Q: What surface does this antibody Fv cover on its target, an XkdX family protein from Clostridium?

A: Mainly the N-terminal helix, the tyrosine-bearing loop after it, and parts of neighbouring helices. Every structure and binding effect discussed here comes from a computed model of the interface, not from measurement.

Q: The target sequence is: MTKILENLINNKYYSTKEEVEQKLNVFFAFNVLTQEEYTKLMQLVEEKYKESVVEDNKQEEATA

The starting heavy and light chains are: VH: EVQLVQSGAEVKKPGESLKISCKGSGYSFAESFIGWVRQMPGKGLEWMGIIYPPENHIRYSPSFQGQVTISADKSITTAYLQWSSLKASDTAMYYCAREDEEEDILAYDLWGQGTLVTVSS VL: DIVMTQTPLSSPVTLGQPASISCRSSQSLVSSFGYILLSWLQQRPGQPPRLLIYEASNRFSGVPDRFSGSGAGTDFTLKISRVEAEDVGVYYCMQSIEVPYTFGGGTKVEIK

Computed backbone of the complex, before any changes:
């Protein structure tokens, strides 16, 4: 699961930071993620979604 | 047995629509990405796009954006590749491939047998 | 997009001799968590591709130990220690760190 989540975050499959944070919070609450895994993924979210503020639409994913 | 089984070969005319399928079995469909790869006759591999079915996340290669539609139906563990209007240049072998299994390999570790699409007048 | 450059284009090899295939990426393939997202695929004549090596150096299940991968960052090598007749086919490197995923141009291994 952790490598899948890294891929999803790294490639910005989630359209907003809040969406991905909510998903990670749910996975942590249901013990899908350990505390260490959760912390590393949240750090990646901060890195990737901070960088995206200006260029969020350059790699368009298909609408759901 | 863990496998991806693709729909059979297609012979089509330019302008016709087509939807080909890739059915996964023997593994957890909800833990994997399914990618689509084109191989034109005598040529190398071209990545077309990918879907993460649990959340319906889809990404396309820029070369194929707007040319094809990728979708999945989780209830029957099947991914699809679809054209609304085929061109002769769409004649190729099309593969689906699974990225990941239970150990998070993050590589295409399972491939379908391929679907040959021939588009000719 | 990450460009994957494979050399040589063709590798005719005497049966039982080694083969070596190079792949170079235009960007680092090391993920934020330290995984090297480079894989090697084999396509035998008339068959779909199959996975040989993942994370640059890990042999996939059922792959003979005469296949080995090495490299880090942007420079990767696939080696076949003693080529057998069943190893004839086209070999591709592939990056899966960044969408769009990209393949090398392929290396045809054949018996001379």
């Amino acid at each position: 699961m952790t490598k899948i989540l890294e891929n999803l975050i790294n490639n910005k499959y989630y359209s907003t930071k809040e969406e991905v944070e909510q998903k990670l919070n749910v996975f942590f609450a249901f013990n899908v993620l350990t505390q260490e895994e959760y912390t590393k993924l949240m750090q990646l979210v901060e890195e990737k979604y901070k960088e995206s503020v200006v260029e969020d639409n350059k790699q368009e994913e298909a609408t759901a | 047995e863990v496998q991806l089984v693709q729909s059979g070969a297609e012979v089509k005319k330019p302008g016709e629509s087509l939807k080909i399928s890739c059915k996964g079995s023997g593994y957890s469909f909800a833990e994997s990405f399914i990618g689509w790869v084109r191989q034109m006759p005598g040529k190398g591999l071209e990545w077309m796009g990918i879907i993460y079915p649990p959340e319906n996340h889809i990404r396309y290669s820029p070369s194929f954006q707007g040319q094809v539609t990728i979708s999945a139906d989780k209830s029957i563990t099947t991914a699809y590749l679809q054209w609304s209007s085929l061109k002769a240049s769409d004649t190729a072998m099309y593969y689906c491939a699974r990225e990941d299994e239970e150990e998070d390999i993050l590589a295409y570790d399972l491939w379908g047998q391929g679907t040959l699409v021939t588009v000719s007048s | 997009d990450i460009v994957m450059t494979q050399t040589p284009l063709s590798s005719p090899v005497t049966l039982g001799q080694p083969a070596s295939i190079s792949c170079r990426s235009s960007q680092s393939l090391v993920s934020s968590f330290g995984y090297i997202l480079l894989s090697w695929l084999q396509q035998r004549p008339g068959q779909p591709p199959r996975l040989l090596i993942y994370e640059a150096s890990n042999r996939f299940s059922g792959v003979p130990d005469r296949f080995s991968g090495s490299g880090a960052g942007t420079d990767f090598t696939l080696k076949i220690s003693r080529v057998e007749a069943e190893d004839v086919g086209v070999y591709y490197c592939m990056q899966s760190i960044e969408v769009p995923y990209t393949f090398g141009g392929g290396t045809k291994v054949e018996i001379k």

Numbering runs sequentially along each chain, without an antibody scheme. What happens in the first round, with heavy His57Leu, Ile58Tyr and Arg59Leu plus light Glu55Trp?

A: Heavy His57 and Arg59, in CDR-H2, lie against target Tyr13, and light Glu55 forms a salt bridge with target Lys3. Predicted binding is weaker, so the starting design remains the baseline, the best so far. No reliable pose emerges, but losing the charge pair is a plausible cost.

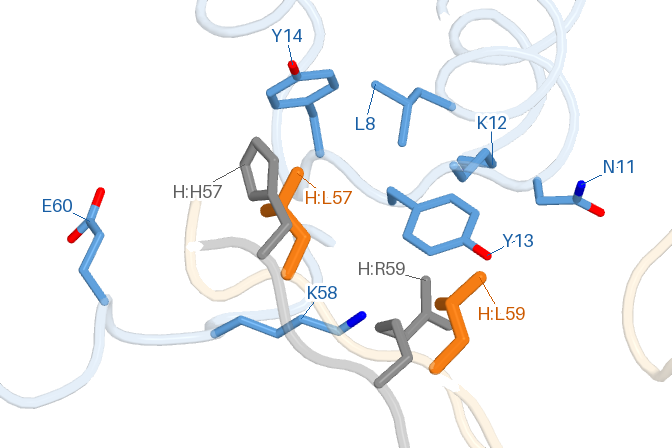
Heavy Arg59Leu and His57Leu near target Tyr13 and Tyr14, with old side chains gray, new ones orange and target residues blue. Only one of the repeated predictions is pictured each time, with dashes for its possible hydrogen bonds; the text counts only contacts that most of the models share.

Q: What about heavy Glu55Phe with light Ser32Asn, Phe33Tyr and Val99Leu?

A: Heavy Glu55 hydrogen-bonds to target Tyr14. The backbones of light Ser32 and Phe33 bond to target Glu6, and that of light Val99 to target Asn11. The variant comes out behind in the prediction. Its placement is uncertain, though phenylalanine cannot supply glutamate's hydrogen bond, which may matter.

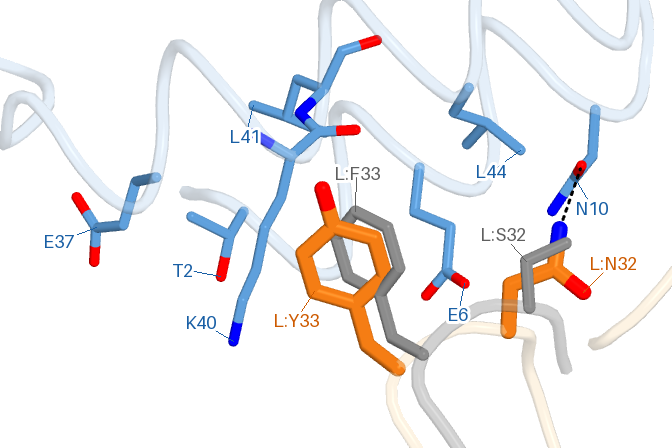
Light Phe33Tyr and Ser32Asn near target Glu6, Asn10 and Leu41.

Q: And heavy Ala30Thr, Phe33Asp and His57Leu with light Ser32Asp?

A: Heavy Phe33, in CDR-H1, covers target Ile4, Leu8 and Tyr13, while light Ser32 adjoins target Glu6. These mutations are expected to reduce affinity. The geometry is unresolved, but one carboxylate would probably face a hydrophobic patch and the other a like charge.

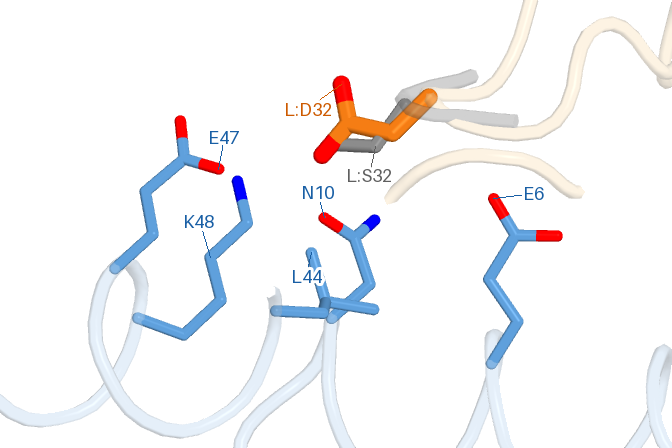
Light Ser32Asp beside target Glu6 and Asn10.

Q: How do heavy Arg59Phe and Asp104Ser fare with light Ser31Asn?

A: Heavy Arg59 bonds to the backbone of target Asn11, heavy Asp104 in CDR-H3 to that of target Met1, and light Ser31 to target Glu6. Predicted binding is much weaker. With no dependable pose, disruption of these hydrogen bonds is only a likely explanation.

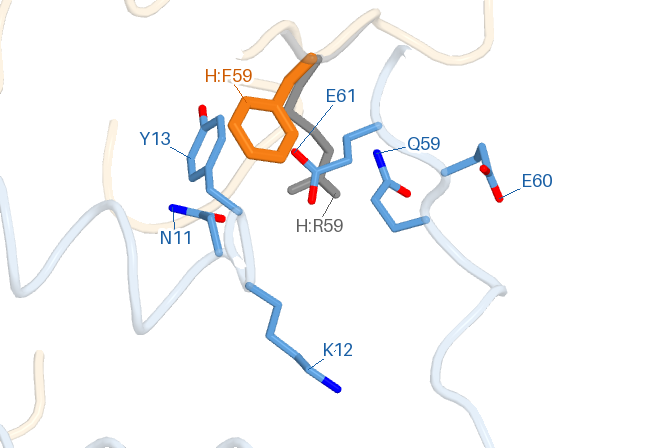
Heavy Arg59Phe, overlaid on the baseline pose, near target Asn11 and Tyr13.

Q: What follows from heavy Phe33Tyr, Asp104Glu and Leu106Tyr with light Glu98Asn?

A: Heavy Phe33 sits on the hydrophobic patch, heavy Asp104 and Leu106 meet target Lys3, and light Glu98 grazes target Asn11. The design underperforms badly in silico and cannot be placed with confidence. Each heavy-chain side chain grows, so crowding around the helix's start is possible.

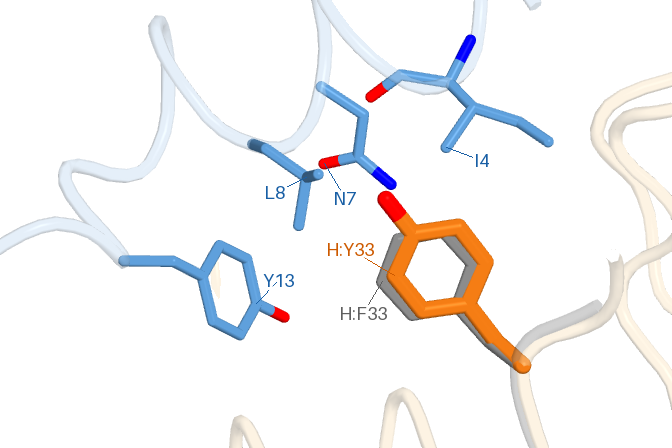
Heavy Phe33Tyr, overlaid on the baseline pose, near target Ile4, Leu8 and Tyr13.

Q: And heavy Glu31Ile, Glu55Tyr and Ile58Trp with light Val99Asn?

A: Heavy Glu55 engages target Tyr14 and light Val99 rests on target Asn11, while the others have little contact. This is expected to be a far weaker binder. Its contacts are unknown, but an aromatic again replaces the acid at heavy 55, hinting that a carboxylate suits that position.

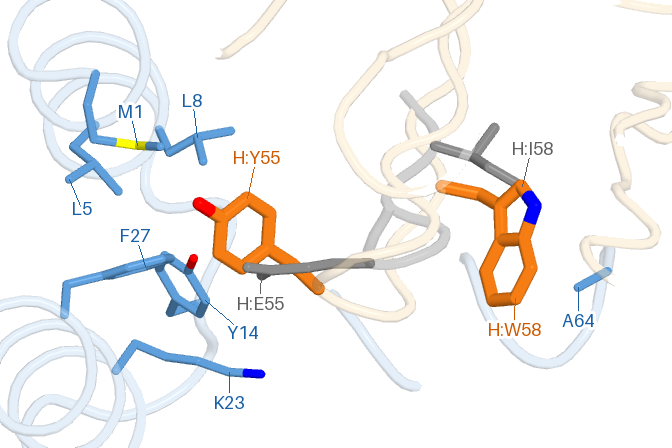
Heavy Glu55Tyr and Ile58Trp with target Leu8, Tyr14 and Lys23.

Q: What does heavy His57Phe do alongside light Ser31Asp and Phe33Leu?

A: Heavy His57 touches target Tyr13 and Tyr14. In CDR-L1, light Ser31 bonds to target Glu6, and light Phe33 spans target Thr2, Glu6, Lys40 and Leu41. Predicted binding is about unchanged, and the baseline stays. Heavy Phe57 additionally reaches target Leu8, light Leu33 keeps only target Glu6, and light Asp31 brings a like charge near that glutamate. Gains and losses may cancel.

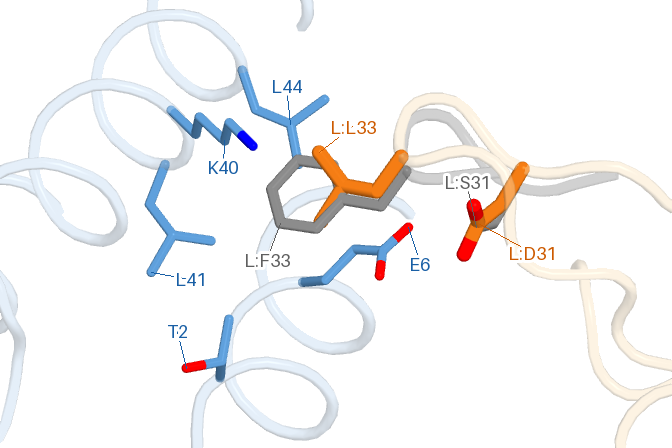
Light Phe33Leu and Ser31Asp near target Glu6, Lys40 and Leu41.

Q: How about heavy Tyr52Lys, His57Tyr and Asp104Tyr with light Pro100Tyr?

A: Heavy Tyr52 leans on target Ile4 and Leu8, heavy His57 on the target's tyrosine pair, and heavy Asp104 holds its N-terminus. The variant comes out behind in the prediction, with no settled pose. Lysine probably suits the hydrophobic patch poorly, and tyrosine lacks aspartate's compact charged group.

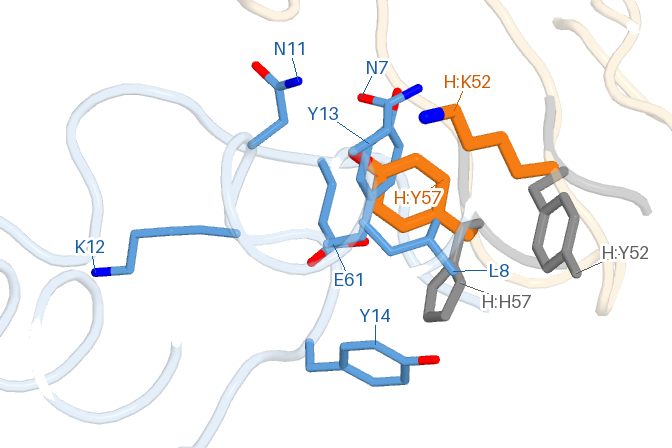
Heavy His57Tyr and Tyr52Lys, overlaid on the baseline pose, near target Leu8, Tyr13 and Tyr14.

Q: What of a round combining heavy Tyr52Ser and Asn56Gln with light Phe33Ile and Tyr101Asn?

A: Heavy Tyr52 and light Phe33 lay their rings on the target's helices, and light Tyr101, in CDR-L3, hydrogen-bonds to target Asn7. The set is expected to reduce affinity sharply. No clear arrangement emerges, but replacing these rings with smaller groups could leave gaps.

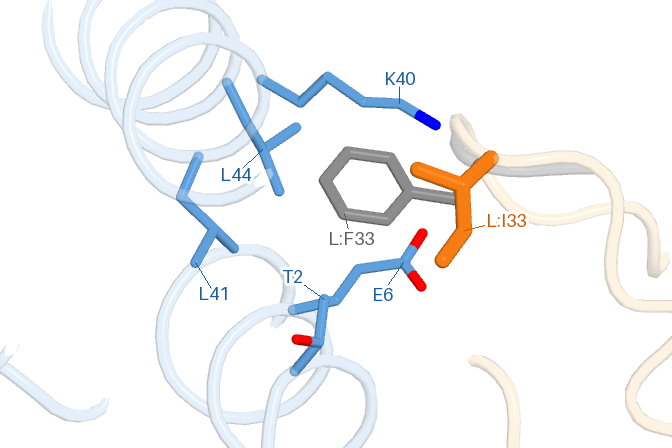
Light Phe33Ile, overlaid on the baseline pose, near target Thr2, Glu6 and Leu41.

Q: And heavy Ile50Arg, Asn56Asp and Asp104Glu with light Phe33Trp?

A: Heavy Ile50 brushes target Tyr13, heavy Asp104 bonds to target Met1, and light Phe33 reaches target Leu41. Predicted binding is far weaker, and the pose is doubtful. Glutamate at heavy 104 features in another large drop, so length may matter there as well as charge.

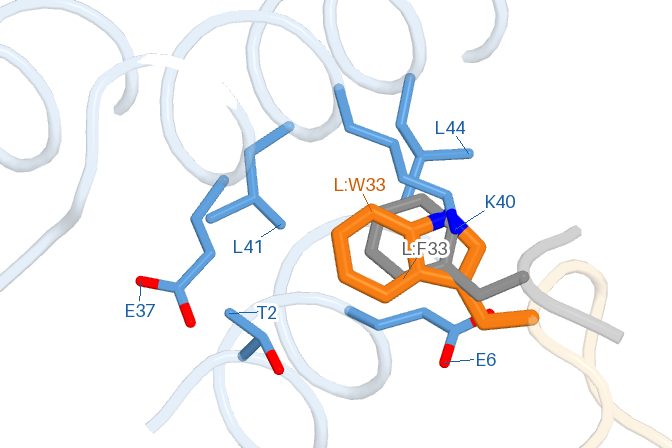
Light Phe33Trp near target Glu6, Lys40 and Leu41.

Q: Where do heavy Asp100Lys and light Phe33Val and Tyr101Glu lead?

A: Heavy Asp100 contacts target Ile4, light Phe33 lies across target Glu6 and Leu41, and light Tyr101 bonds to target Asn7. The design falls far behind in the prediction. It lacks a trustworthy pose, so lost aromatic surface and altered charges are both candidate causes.

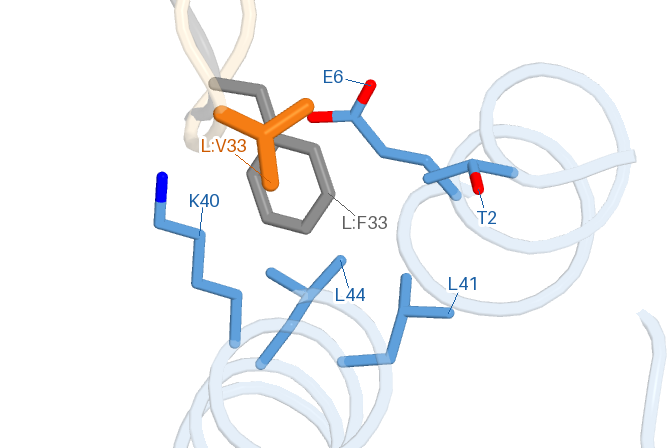
Light Phe33Val near target Thr2, Glu6 and Leu41.

Q: What about heavy Glu55Asp with light Ile97Asn and Val99Leu?

A: Heavy Glu55 bonds to target Tyr14, while both light residues bond through their backbones to target Asn11, light Ile97 also to target Asn10. The combination is expected to enhance affinity and becomes the baseline. Those bonds persist, except that to target Asn10, and heavy Tyr52 and His57 gain backbone hydrogen bonds to target Tyr13. The shorter acid may draw CDR-H2 closer, though no mutation is isolated.

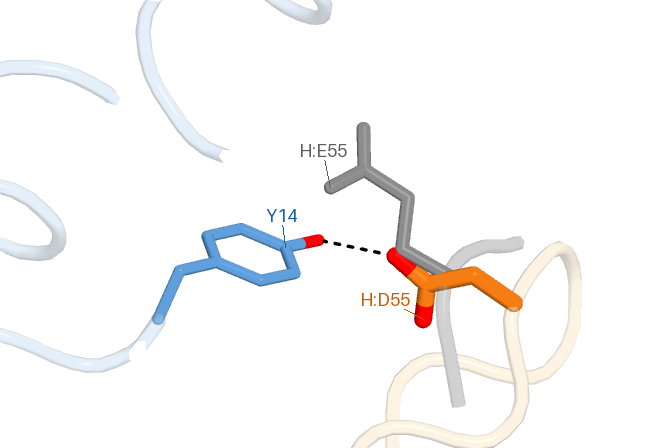
Heavy Glu55Asp beside target Tyr14, with the old binder overlaid on the new pose.

Q: From there, what do heavy Asp55Glu, His57Gly and Asp104Ser do?

A: Heavy Asp55 and His57 hold the target's tyrosine loop, and heavy Asp104 now bonds to the target backbone from Met1 through Ile4. This is expected to be a much weaker binder, with no convincing pose. Aspartate suits the exposed amide groups at a helix's start, so serine may weaken that cap while glycine removes packing at the loop.

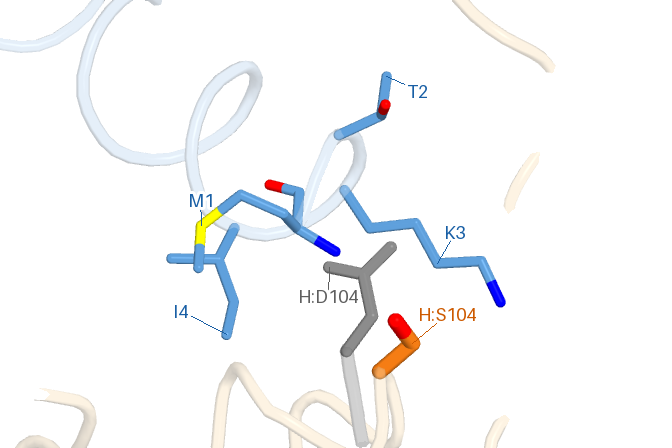
Heavy Asp104Ser, overlaid on the baseline pose, beside target Met1 through Ile4.

Q: And light Ser32Arg, Tyr35Gln and Ser96Asn?

A: Light Ser32 bonds to target Glu6 and Asn10, light Tyr35 lies along target Lys3, and the backbone of light Ser96 bonds to target Asn7. The variant greatly underperforms in silico. Its contacts cannot be assigned, but larger residues may not fit where the serines approach the helix.

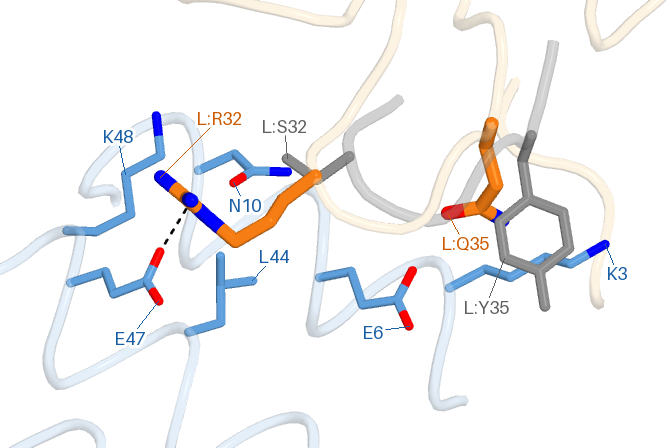
Light Ser32Arg and Tyr35Gln near target Lys3, Glu6 and Asn10.

Q: How do heavy Phe33Leu and His57Leu fare with light Leu37Tyr and Glu98Lys?

A: Heavy Phe33 covers target Ile4, Leu8 and Tyr13, and heavy His57 bonds to that tyrosine. Light Leu37 and Glu98 only skim target Asn7 and Asn11, respectively. The design comes out ahead in the prediction and becomes the baseline.

Light Tyr37 now meets target Lys3 and hydrogen-bonds to target Glu6, while light Lys98 stays peripheral. Heavy Leu33 keeps only target Ile4, and heavy Leu57 rests on both loop tyrosines without hydrogen bonds. Heavy Ile50 and light Leu99 close in on target Tyr13, so repacking may help. Heavy His57Leu also appears in earlier losing rounds, suggesting that its companions matter.

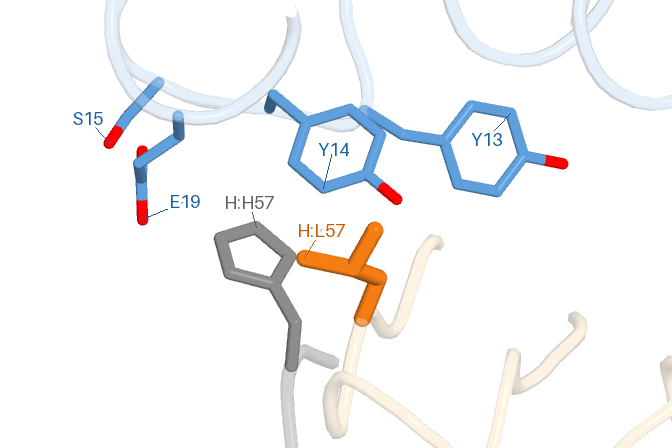
Heavy His57Leu beside target Tyr13 and Tyr14.

Q: What if heavy Pro54Leu accompanies the reversions light Tyr37Leu and Lys98Glu?

A: Heavy Pro54 grazes target Lys23, light Tyr37 engages target Lys3 and Glu6, and light Lys98 hardly reaches target Asn11. The prediction is about level, so the baseline stands. Light Leu37 loses the tyrosine's contacts, while heavy Leu106 regains target Lys3. The previous gain may therefore owe more to the heavy-chain leucines, although heavy Pro54Leu clouds the comparison.

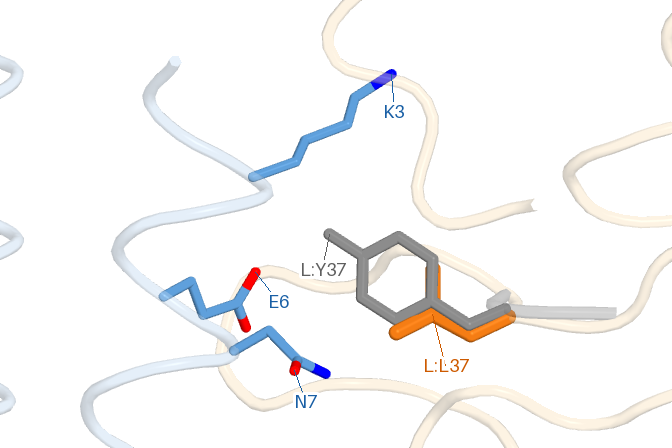
Light Tyr37Leu near target Lys3, Glu6 and Asn7.

Q: And heavy Asp104Ala with light Phe33Pro and Glu55Leu?

A: Heavy Asp104 caps the target's first helix, light Phe33 reaches from target Thr2 to Leu44, and light Glu55 pairs with target Lys3. Predicted binding is much weaker. The pose shifts, none of the new residues keeps a steady contact, and heavy Tyr52 leaves target Lys23. Several anchors probably disappear together.

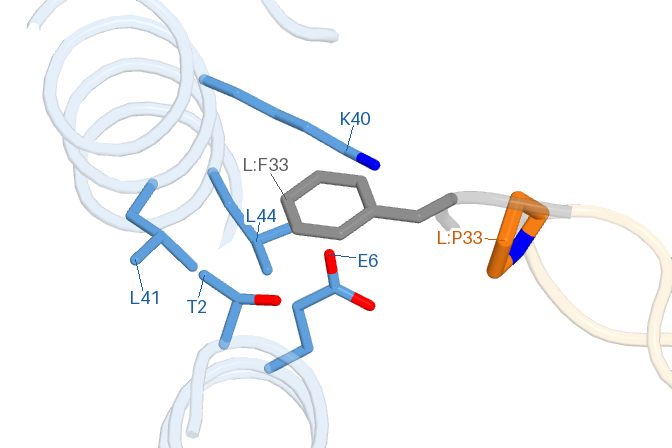
Light Phe33Pro near target Thr2, Glu6 and Leu44.

Q: Which design is best overall?

A: The one carrying heavy Phe33Leu, Glu55Asp and His57Leu with light Leu37Tyr, Ile97Asn, Glu98Lys and Val99Leu. It is expected to be a far stronger binder than the start, and its modelled interface is moderately confident.

Its sequences are: VH: EVQLVQSGAEVKKPGESLKISCKGSGYSFAESLIGWVRQMPGKGLEWMGIIYPPDNLIRYSPSFQGQVTISADKSITTAYLQWSSLKASDTAMYYCAREDEEEDILAYDLWGQGTLVTVSS VL: DIVMTQTPLSSPVTLGQPASISCRSSQSLVSSFGYIYLSWLQQRPGQPPRLLIYEASNRFSGVPDRFSGSGAGTDFTLKISRVEAEDVGVYYCMQSNKLPYTFGGGTKVEIK

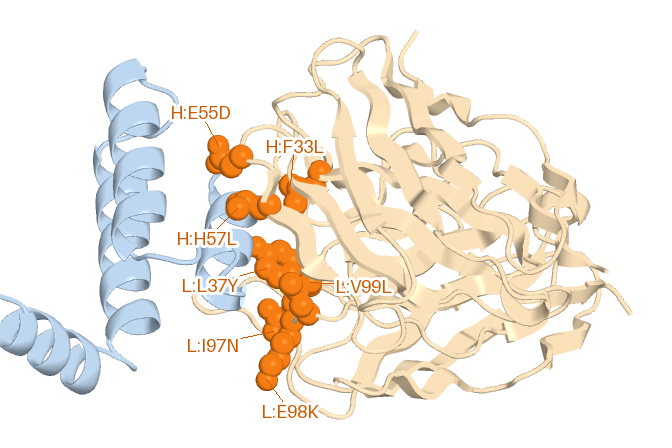
The whole final complex, with the target pale blue, the binder pale orange and side chains differing from the start as orange spheres.

Q: What does this target want from a binder?

A: Because the mutations come in groups, single-position preferences are inferences. At the target's first helix, the predictions favor heavy Asp104 as a cap, light Glu55 opposite target Lys3, and light Tyr101 bonding to target Asn7. They also favor small polar residues at light 31 and 32 beside target Glu6, and light Phe33 bridging the helices, though leucine is tolerated there in one combination.

Around the target's tyrosine loop, they favor a short acid at heavy 55, which bonds to target Tyr14 and finally pairs with target Lys23. Leucines at heavy 57 and light 99 cover target Tyr13, heavy Arg59 bonds to the neighbouring target backbone, and heavy Leu33 and Tyr52 cover target Ile4 and Leu8.

The predictions disfavor combinations that put charges on that hydrophobic patch, aromatics at heavy 55 or larger residues at light 32, and every tested combination that replaces heavy Asp104.